A lone lysine stood at the end of a helix in this binding site, among acidic and hydrophobic neighbours. The target was a DUF4911 domain-containing protein from Syntrophomonadaceae, and the binder was an antibody Fv.

Target sequence: MINITGEIYVKINPQNIDILTKFIEAYDNLGIVSTVDRSCGLVVIRGTVDTYPELMDILKNLPFEVEFQ

Starting antibody: VH: QVQLQQSGAELVKPGASVKLSCKASGYTSTSYIFHWVKQRPGQGLEWIGEILLFNGNTNYNQIFEGKATLTVDKSSTTAYLQLSSLTSEDSAVYYCARSPSNSNYMEYWGQGTSVTVSS VL: DIVMTQSPSSLTVTAGEKVTMTCKSSQSLLNKYTGLNQLTWYQQIPGQPPKLLIYWASTRASGVPDRFTGSGSGTDFTLTISSVQAEDLAVYYCQNTLLTTYTFGVGTKLELK

Here is the predicted structure of the unmutated complex.
């Protein structure tokens, strides 16, 4: 399985964007969260091929719903 | 209301292959995750694996690698389980289930598909 | 793989009694990011598919009666039925829902005297 860019696009409730950012960026070198469209909750998580599996594990284990794009 | 409708019972010979289907209807999302679970008569539950609808990525229980193949058809929201090289140990009820994208608990279950392998 | 150990293997009780069963995992099921324990309980009535009962160790699924209570953390979890009803006769399974492989326990069978 290859995700060469390491980018993951998700939609979440906008009020959870800051919480998501904390979960992702709490550990050094996993990835960076950028808001694409705050009004609809669209964000991109930018990691690497190496961090993609751990980023997906975090995203699949959140206390709020996530819509993968 | 979400419903998972599984394909009908299968009676097959040893060495053959079978492909089971699980169609999701009702409230649906491209983000949910399909799981398959095996239950032999009078036995407990064995997790076979999962497949993510939005990208087709799979994770398998190691004991089913080489036996089970999971696929999805995103346009019809249908998941498939293919079982190869059937033996009598594959005779079981096979359940599909769905977890939310953000947790792995199986919120909705299909009715199960009985597979009987007989010589 | 995480080993899930359920006890007892079966229980025989009188309607109205309190029932307690346990589930132990070989590794912690605490999600260090969220603080939630990702242990799930299912109920399987004979002849039916399993049904979600409790997730995140203690959260009741929609439509699950208040008599069902999940508790515990880390590696040790408990399911309690405060006053058993006839419709509660089933096998109860716990499952690791944090770490792949998502292993089930072997189940605890609840029977009525």
């Amino acid at each position: 399985m290859i995700n060469i860019t390491g980018e993951i696009y998700v939609k979440i409730n906008p009020q959870n964007i800051d919480i998501l950012t904390k979960f992702i960026e709490a550990y050094d070198n996993l990835g960076i969260v950028s808001t694409v469209d705050r009004s609809c909750g669209l964000v991109v998580i930018r990691g690497t091929v190496d961090t993609y599996p751990e980023l997906m594990d975090i995203l699949k284990n959140l206390p709020f719903e996530v819509e993968f794009q | 209301q979400v419903q998972l409708q599984q394909s009908g019972a299968e009676l097959v010979k040893p060495g053959a292959s079978v492909k089971l289907s699980c169609k999701a209807s009702g409230y649906t999302s491209t983000s949910y995750i399909f799981h398959w679970v095996k239950q032999r008569p009078g036995q407990g539950l064995e997790w076979i694996g999962e497949i993510l609808l939005f990208n087709g990525n799979t994770n398998y229980n190691q004991i089913f690698e080489g036996k089970a193949t999971l696929t999805v058809d995103k346009s019809s929201t249908t998941a498939y389980l293919q079982l190869s090289s059937l033996t009598s140990e594959d005779s079981a009820v096979y359940y599909c289930a769905r977890s939310p994208s953000n947790s792995n608990y199986m919120e909705y279950w299909g009715q199960g598909t009985s597979v009987t392998v007989s010589s | 793989d995480i080993v899930m150990t359920q006890s007892p293997s079966s229980l025989t009780v009188t309607a109205g009694e309190k029932v307690t069963m346990t589930c132990k995992s070989s590794q912690s099921l605490l999600n260090k990011y969220t603080g939630l324990n990702q242990l799930t309980w299912y109920q399987q009535i004979p002849g039916q598919p399993p049904k979600l009962l409790i997730y995140w160790a203690s959260t009741r699924a929609s439509g699950v009666p208040d008599r069902f209570t999940g508790s515990g953390s880390g590696t040790d979890f408990t399911l309690t039925i405060s006053s058993v009803q006839a419709e509660d006769l089933a096998v109860y399974y716990c499952q690791n829902t944090l770490l792949t492989t998502y292993t089930f326990g072997v189940g605890t069978k609840l029977e009525l005297k």

Structures and outcomes alike were computed rather than measured, with each effect judged by comparing predicted interfaces. Residues are numbered sequentially along each chain, not by an antibody scheme.

In the starting model, that lysine, target Lys60, formed a salt bridge with heavy-chain Glu50 and packed against heavy-chain Ile33. CDR-H3 ran along the target loop that follows it, while CDR-L1 reached target Phe23, Tyr27 and Pro63. Each design was built on the running best and compared with it.

The first design changed heavy-chain Thr30 to Asn in CDR-H1, where the threonine only grazed target Phe68. The predicted effect was neutral, and the mutation was not kept. The asparagine found no lasting contact, suggesting that this peripheral position contributed little.

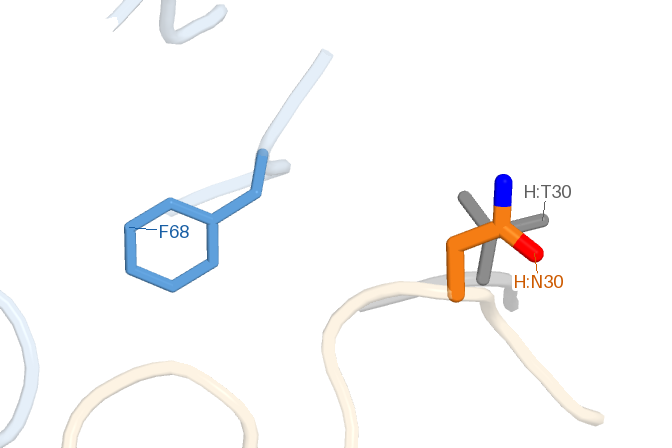
Heavy-chain Thr30 to Asn beside target Phe68, with the old side chain gray, the new one orange and target residues blue. Each close-up shows one of several predicted models, with close polar atoms joined by dashes; the text goes by what most predictions agree on, which may be fewer bonds.

The second design combined heavy-chain Thr30 to Asn with light-chain Tyr33 to Asn in CDR-L1. The tyrosine had packed against target Tyr27 and Ile58 and hydrogen-bonded to Glu54. The predicted effect was positive, and both mutations entered the running best. Light-chain Asn33 lay against target Phe23 and Tyr27, hydrogen-bonding to the latter, and heavy-chain Leu52 gained contact with target Lys60. Since Asn30 alone had been neutral, the light-chain mutation was probably responsible, perhaps because a shorter side chain let the loop settle closer.

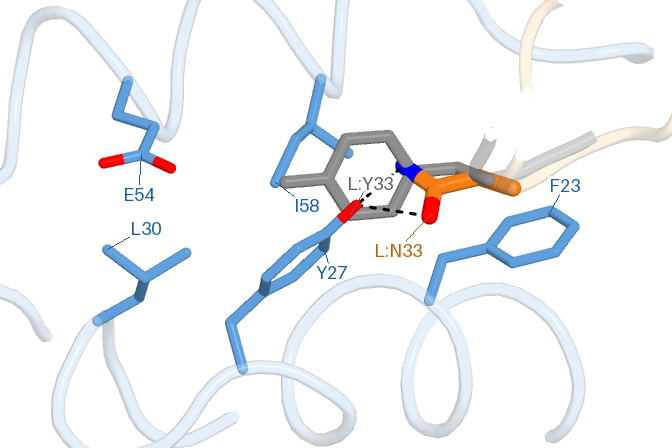
Light-chain Tyr33 to Asn near target Phe23, Tyr27, Glu54 and Ile58.

Next came heavy-chain Ser101 to Asn with light-chain Gln38 to Phe. The serine, in CDR-H3, had hydrogen-bonded to the backbone of target Val66 and packed against Phe68; the glutamine, in CDR-L1, had hydrogen-bonded to target Asn61. This pair had a strongly negative predicted effect, and the antibody could no longer be placed reliably. Crowding at the serine's position or loss of the glutamine's amide could have been the cause.

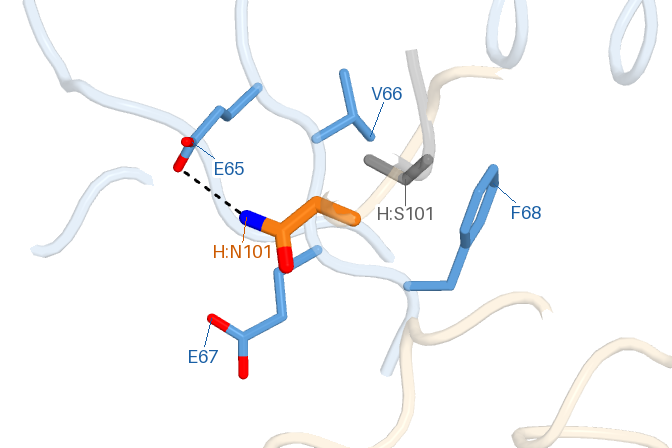
Heavy-chain Ser101 to Asn near target Glu65, Val66, Glu67 and Phe68.

Another design changed heavy-chain Asn30 to Gln and heavy-chain Leu52 to Ile. The asparagine had no stable partner, whereas the CDR-H2 leucine rested on target Lys60. The predicted effect was strongly negative. Gln30 also lacked a partner, and Ile52 only brushed the lysine. Branching nearer the backbone may have spoiled that packing, although neither mutation was tested alone.

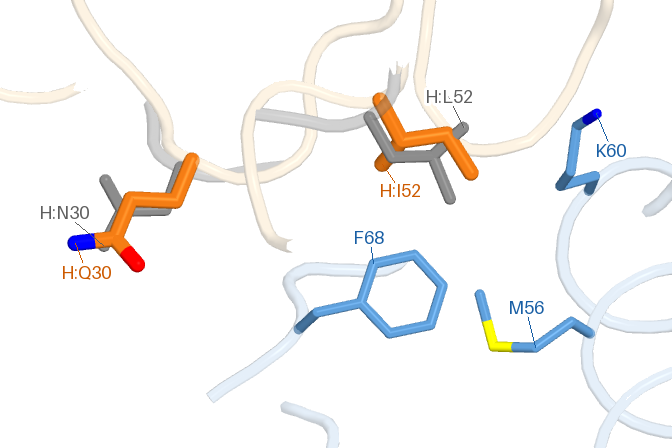
Heavy-chain Leu52 to Ile and Asn30 to Gln, with target Met56, Lys60 and Phe68.

Heavy-chain Ser101 to Val was then paired with light-chain Thr34 to Val. The serine had its backbone bond to target Val66, and the CDR-L1 threonine lay against target Phe23, Leu62 and Pro63. Together they had a large negative predicted effect, leaving the binding geometry uncertain. Each mutation removed a hydroxyl, but only the serine's had a bond to the target to lose, making it the likelier source.

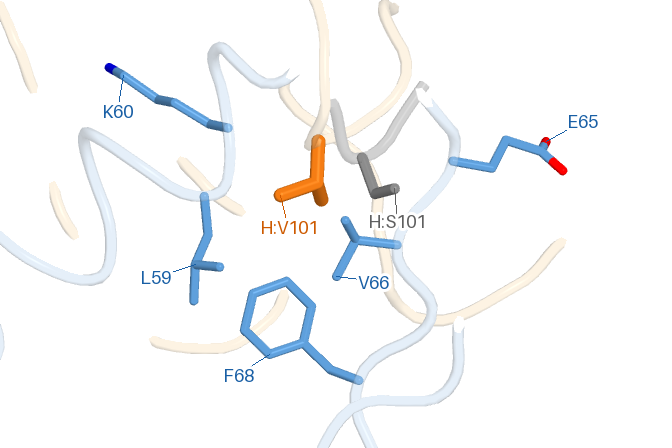
Heavy-chain Ser101 to Val near target Lys60, Glu65, Val66 and Phe68.

The following design changed only heavy-chain Ser101 to Leu, at the same spot beside target Val66 and Phe68. Its predicted effect was strongly negative, and no dependable complex emerged. This isolated the position. Asparagine, valine and leucine are all larger than serine, so the shared problem was plausibly a shortage of room against the target backbone.

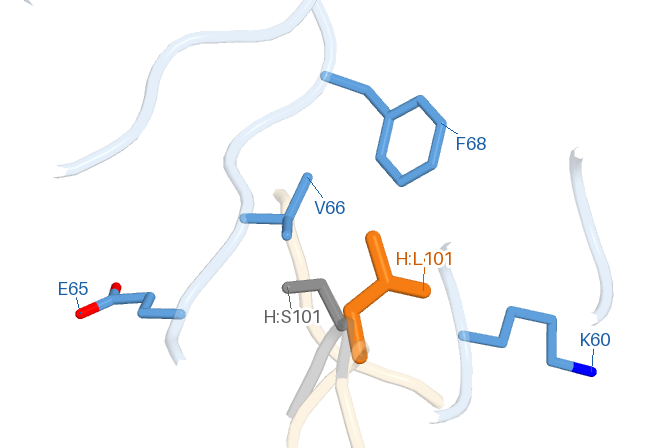
Heavy-chain Ser101 to Leu near target Lys60, Glu65, Val66 and Phe68.

Farther along CDR-H3, heavy-chain Asn104 to Glu replaced an amide that hydrogen-bonded to target Asn61. The predicted effect was sharply negative, with no trustworthy placement of the antibody. Although target Lys60 was nearby, it already had an acidic partner. Glutamate is longer than asparagine and cannot donate a side-chain hydrogen bond, so it probably fitted this polar niche poorly.

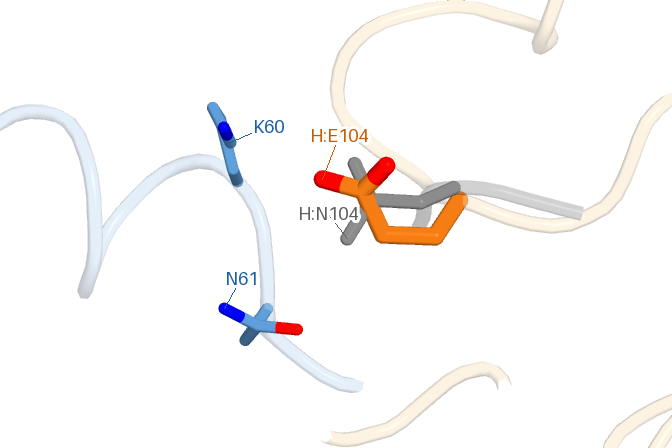
Heavy-chain Asn104 to Glu beside target Lys60 and Asn61.

In CDR-H1, heavy-chain Ser31 to Tyr replaced a residue that packed against target Glu67 and hydrogen-bonded to the backbone of Phe68. A large negative effect was predicted, and the docking became unreliable. Tyrosine retains a hydroxyl but carries it at the far end of a ring, presumably too far out for such a close approach.

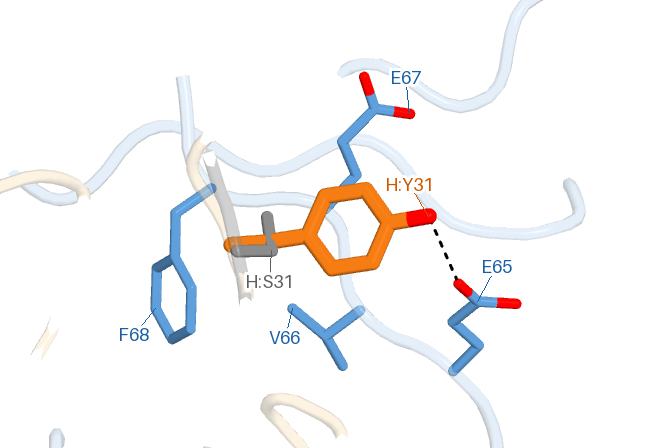
Heavy-chain Ser31 to Tyr near target Glu65, Val66, Glu67 and Phe68.

Heavy-chain Ser31 to Phe and heavy-chain Asn104 to Tyr were tried together, replacing the partners of target Phe68 and Asn61, respectively. The predicted effect was strongly negative, again without a well-defined complex. The two could not be separated, but each put a ring where a short polar residue had sat and where enlargement had already been costly.

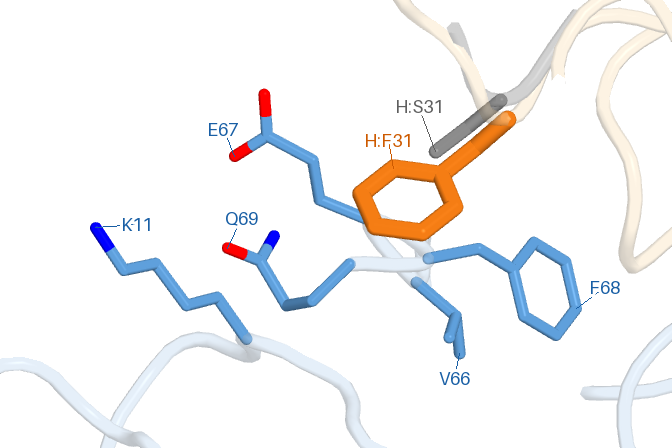
Heavy-chain Ser31 to Phe, laid onto the earlier design's pose, near target Val66, Glu67, Phe68 and Gln69.

The next design changed heavy-chain Glu107 to Ala, at a CDR-H3 position with no persistent target contact. The predicted effect was positive, and it became the running best. Alanine made no contact either, but others shifted. Heavy-chain Ser31 gained a bond to the backbone of target Val66, heavy-chain Ser101 switched from that backbone to target Glu65, and heavy-chain Leu52 left target Lys60. Removing a negative charge may have eased the approach to an acidic surface, or simply reshaped the loop.

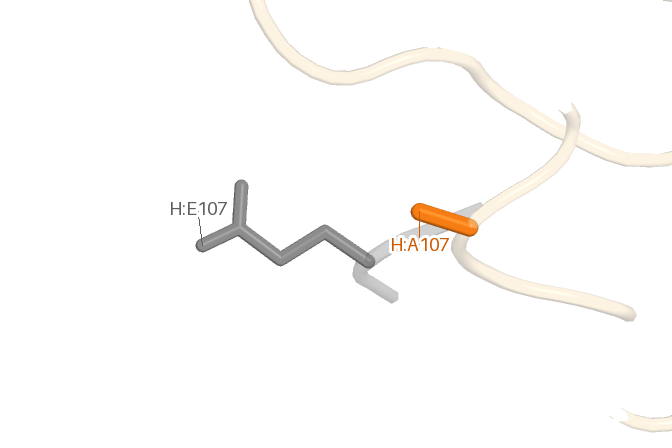
Heavy-chain Glu107 to Ala, with no target residue close enough to draw.

In CDR-L3, light-chain Leu99 to Arg replaced a residue that packed against target Glu54 and Asp57 and hydrogen-bonded to Asp57 through its backbone. The predicted effect was strongly negative. Arginine held no contact with either acid, and heavy-chain Asn104 lost its backbone bond to target Lys60. The leucine's shape apparently mattered more than the prospect of a salt bridge.

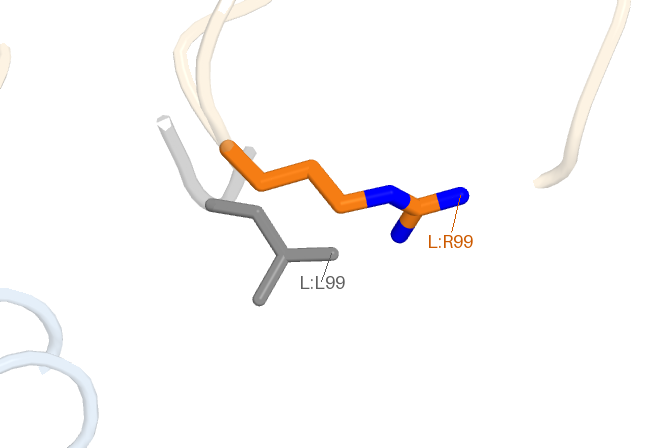
Light-chain Leu99 to Arg, with the old binder laid onto the new pose and no target residue close enough to draw.

Heavy-chain Tyr105 to Arg altered another CDR-H3 residue that lacked a regular target partner. Here the predicted effect was positive, and the mutation was carried forward. The arginine formed no lasting contact, while heavy-chain Asn102 lost interactions with target Leu62 and Phe64. The contacts therefore did not explain the gain, though removing the ring may have let the loop adjust.

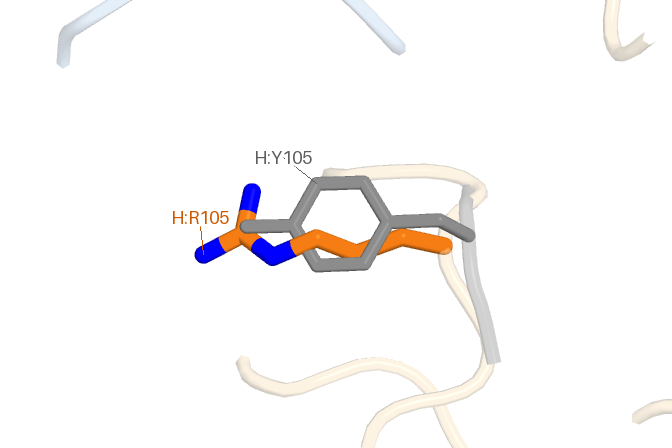
Heavy-chain Tyr105 to Arg, with no target residue close enough to draw.

One design combined heavy-chain Ser101 to Asn, light-chain Asn33 to Leu and light-chain Trp56 to Phe. The serine now packed against target Glu65. The asparagine bonded to the backbone of target Phe23 and touched Tyr27 and Ile58, while the CDR-L2 tryptophan bonded to target Asn61 and covered Leu62 and Pro63. The combination had a strongly negative predicted effect. Leu33 packed against target Phe23 and Ile58 without the hydrogen bond, and Asn101 and Phe56 only skimmed the target. Any of these losses could have contributed.

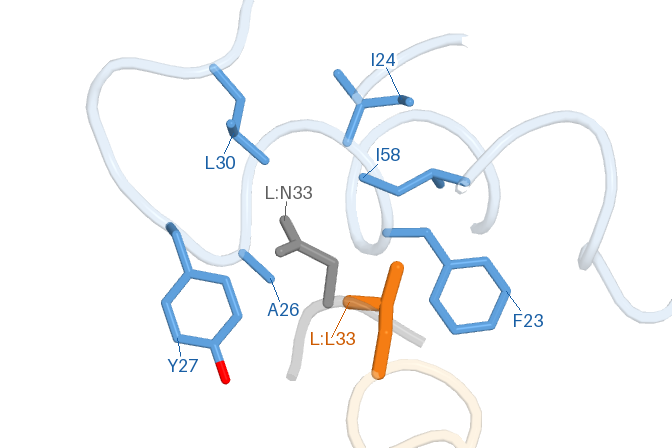
Light-chain Asn33 to Leu near target Phe23, Ile24, Tyr27 and Ile58.

Light-chain Leu99 to Lys revisited the leucine resting on target Glu54 and Asp57. The effect was predicted to be strongly negative. Like arginine, lysine kept no hold on the target, and the backbone bond between heavy-chain Asn104 and target Lys60 disappeared. This supported the inference that the position needed compact packing rather than a long cation.

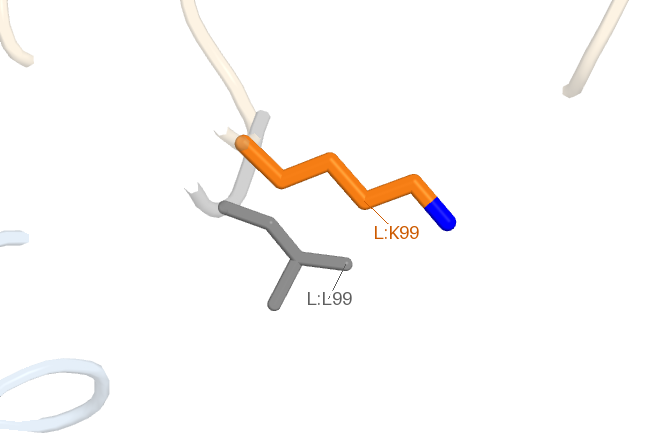
Light-chain Leu99 to Lys, with the old binder laid onto the new pose and no target residue close enough to draw.

Heavy-chain Asn30 to Lys replaced a residue that by now hydrogen-bonded to the backbone of target Phe68. The predicted effect was negligible, so asparagine stayed. Lysine made only glancing contact with target Glu67, Phe68 and Gln69, consistent with a tolerant position at the rim.

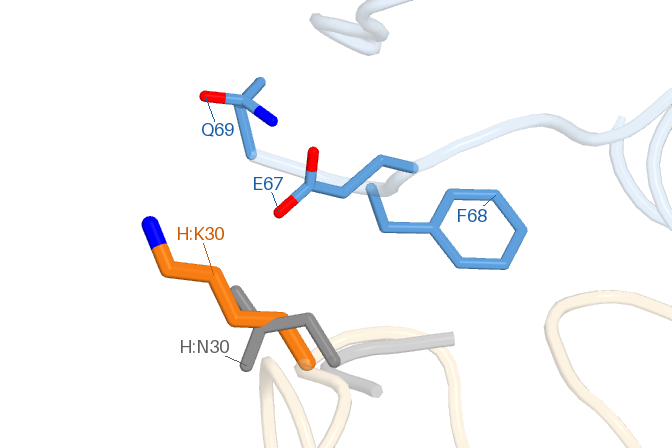
Heavy-chain Asn30 to Lys near target Glu67, Phe68 and Gln69.

A further design joined heavy-chain Ser103 to Asn, light-chain Leu36 to Tyr and light-chain Trp56 to Leu. The serine had scarcely reached target Lys60, the leucine had brushed target Asn61, and the tryptophan had spanned target Asn61 to Pro63. The predicted effect was positive, and all three joined the running best. Asn103 packed against target Lys60, Tyr36 against Phe23 and Pro63, and Leu56 against Asn61 and Pro63. Heavy-chain Arg105 also gained a bond to the backbone of target Leu62. Shrinking one light-chain residue may have made room for enlarging the other, but no single mutation could be credited.

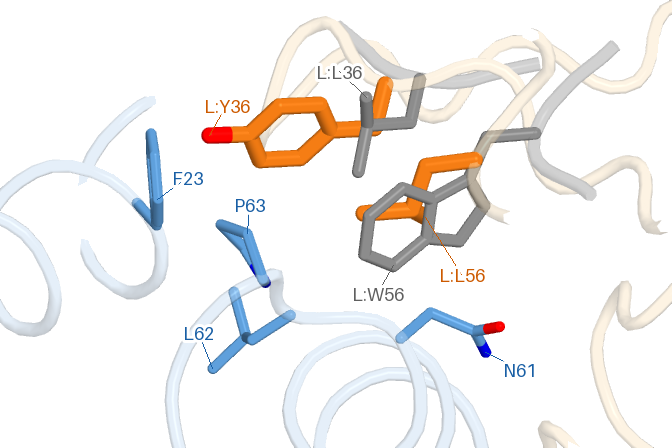
Light-chain Trp56 to Leu and Leu36 to Tyr near target Phe23, Asn61, Leu62 and Pro63.

Heavy-chain Arg105 to Ile then replaced the residue bonding to the backbone of target Leu62. The predicted effect was neutral, and arginine was retained. Isoleucine had no consistent target contact, so both the bond and the charge seemed dispensable. The earlier gain here may have owed more to losing tyrosine than to gaining arginine.

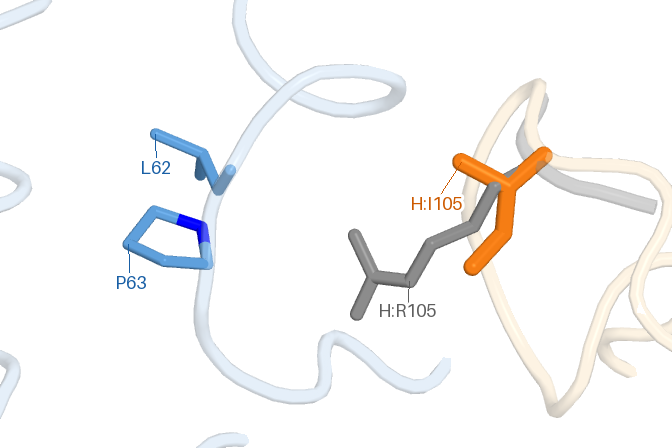
Heavy-chain Arg105 to Ile beside target Leu62 and Pro63.

The best design overall carried heavy-chain Asn30, Asn103, Arg105 and Ala107, with light-chain Asn33, Tyr36 and Leu56. Its interface was confidently modelled, and the predicted effect relative to the start was strongly positive.

Final antibody: VH: QVQLQQSGAELVKPGASVKLSCKASGYTSNSYIFHWVKQRPGQGLEWIGEILLFNGNTNYNQIFEGKATLTVDKSSTTAYLQLSSLTSEDSAVYYCARSPSNNNRMAYWGQGTSVTVSS VL: DIVMTQSPSSLTVTAGEKVTMTCKSSQSLLNKNTGYNQLTWYQQIPGQPPKLLIYLASTRASGVPDRFTGSGSGTDFTLTISSVQAEDLAVYYCQNTLLTTYTFGVGTKLELK

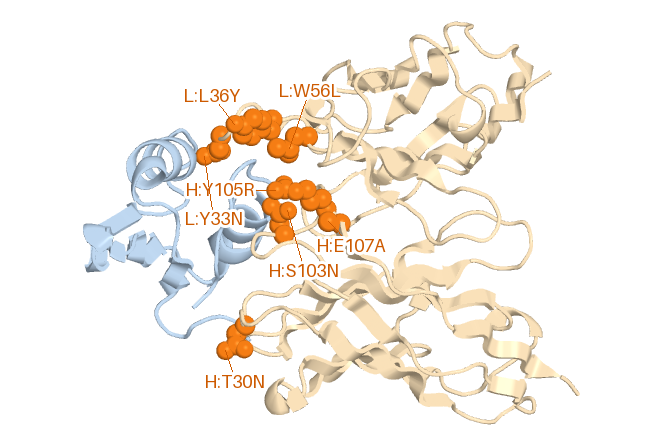
The whole final complex, with the target pale blue, the binder pale orange and side chains that differ from the start as orange spheres.

The predictions favored a binder that enclosed target Lys60, with a salt bridge from heavy-chain Glu50, packing from heavy-chain Ile33, Asn103 and Asn104, and a hydrogen bond from light-chain Tyr102. Along target Phe64 to Phe68, they favored short polar residues, namely heavy-chain Ser31, Ser101 and Asn102, lying close to the backbone. Around target Phe23, Tyr27 and Pro63, they preferred light-chain Asn33 and, as part of a combined change, light-chain Tyr36 and Leu56. Against target Glu54 and Asp57, they favored light-chain Leu99.

They disfavored larger side chains at heavy-chain positions 31, 101 and 104, and long cations at light-chain position 99, however inviting the neighbouring acids looked. Heavy-chain position 30 was fairly tolerant. Away from direct contact, the predictions favored replacing heavy-chain Tyr105 and having alanine rather than glutamate at heavy-chain position 107.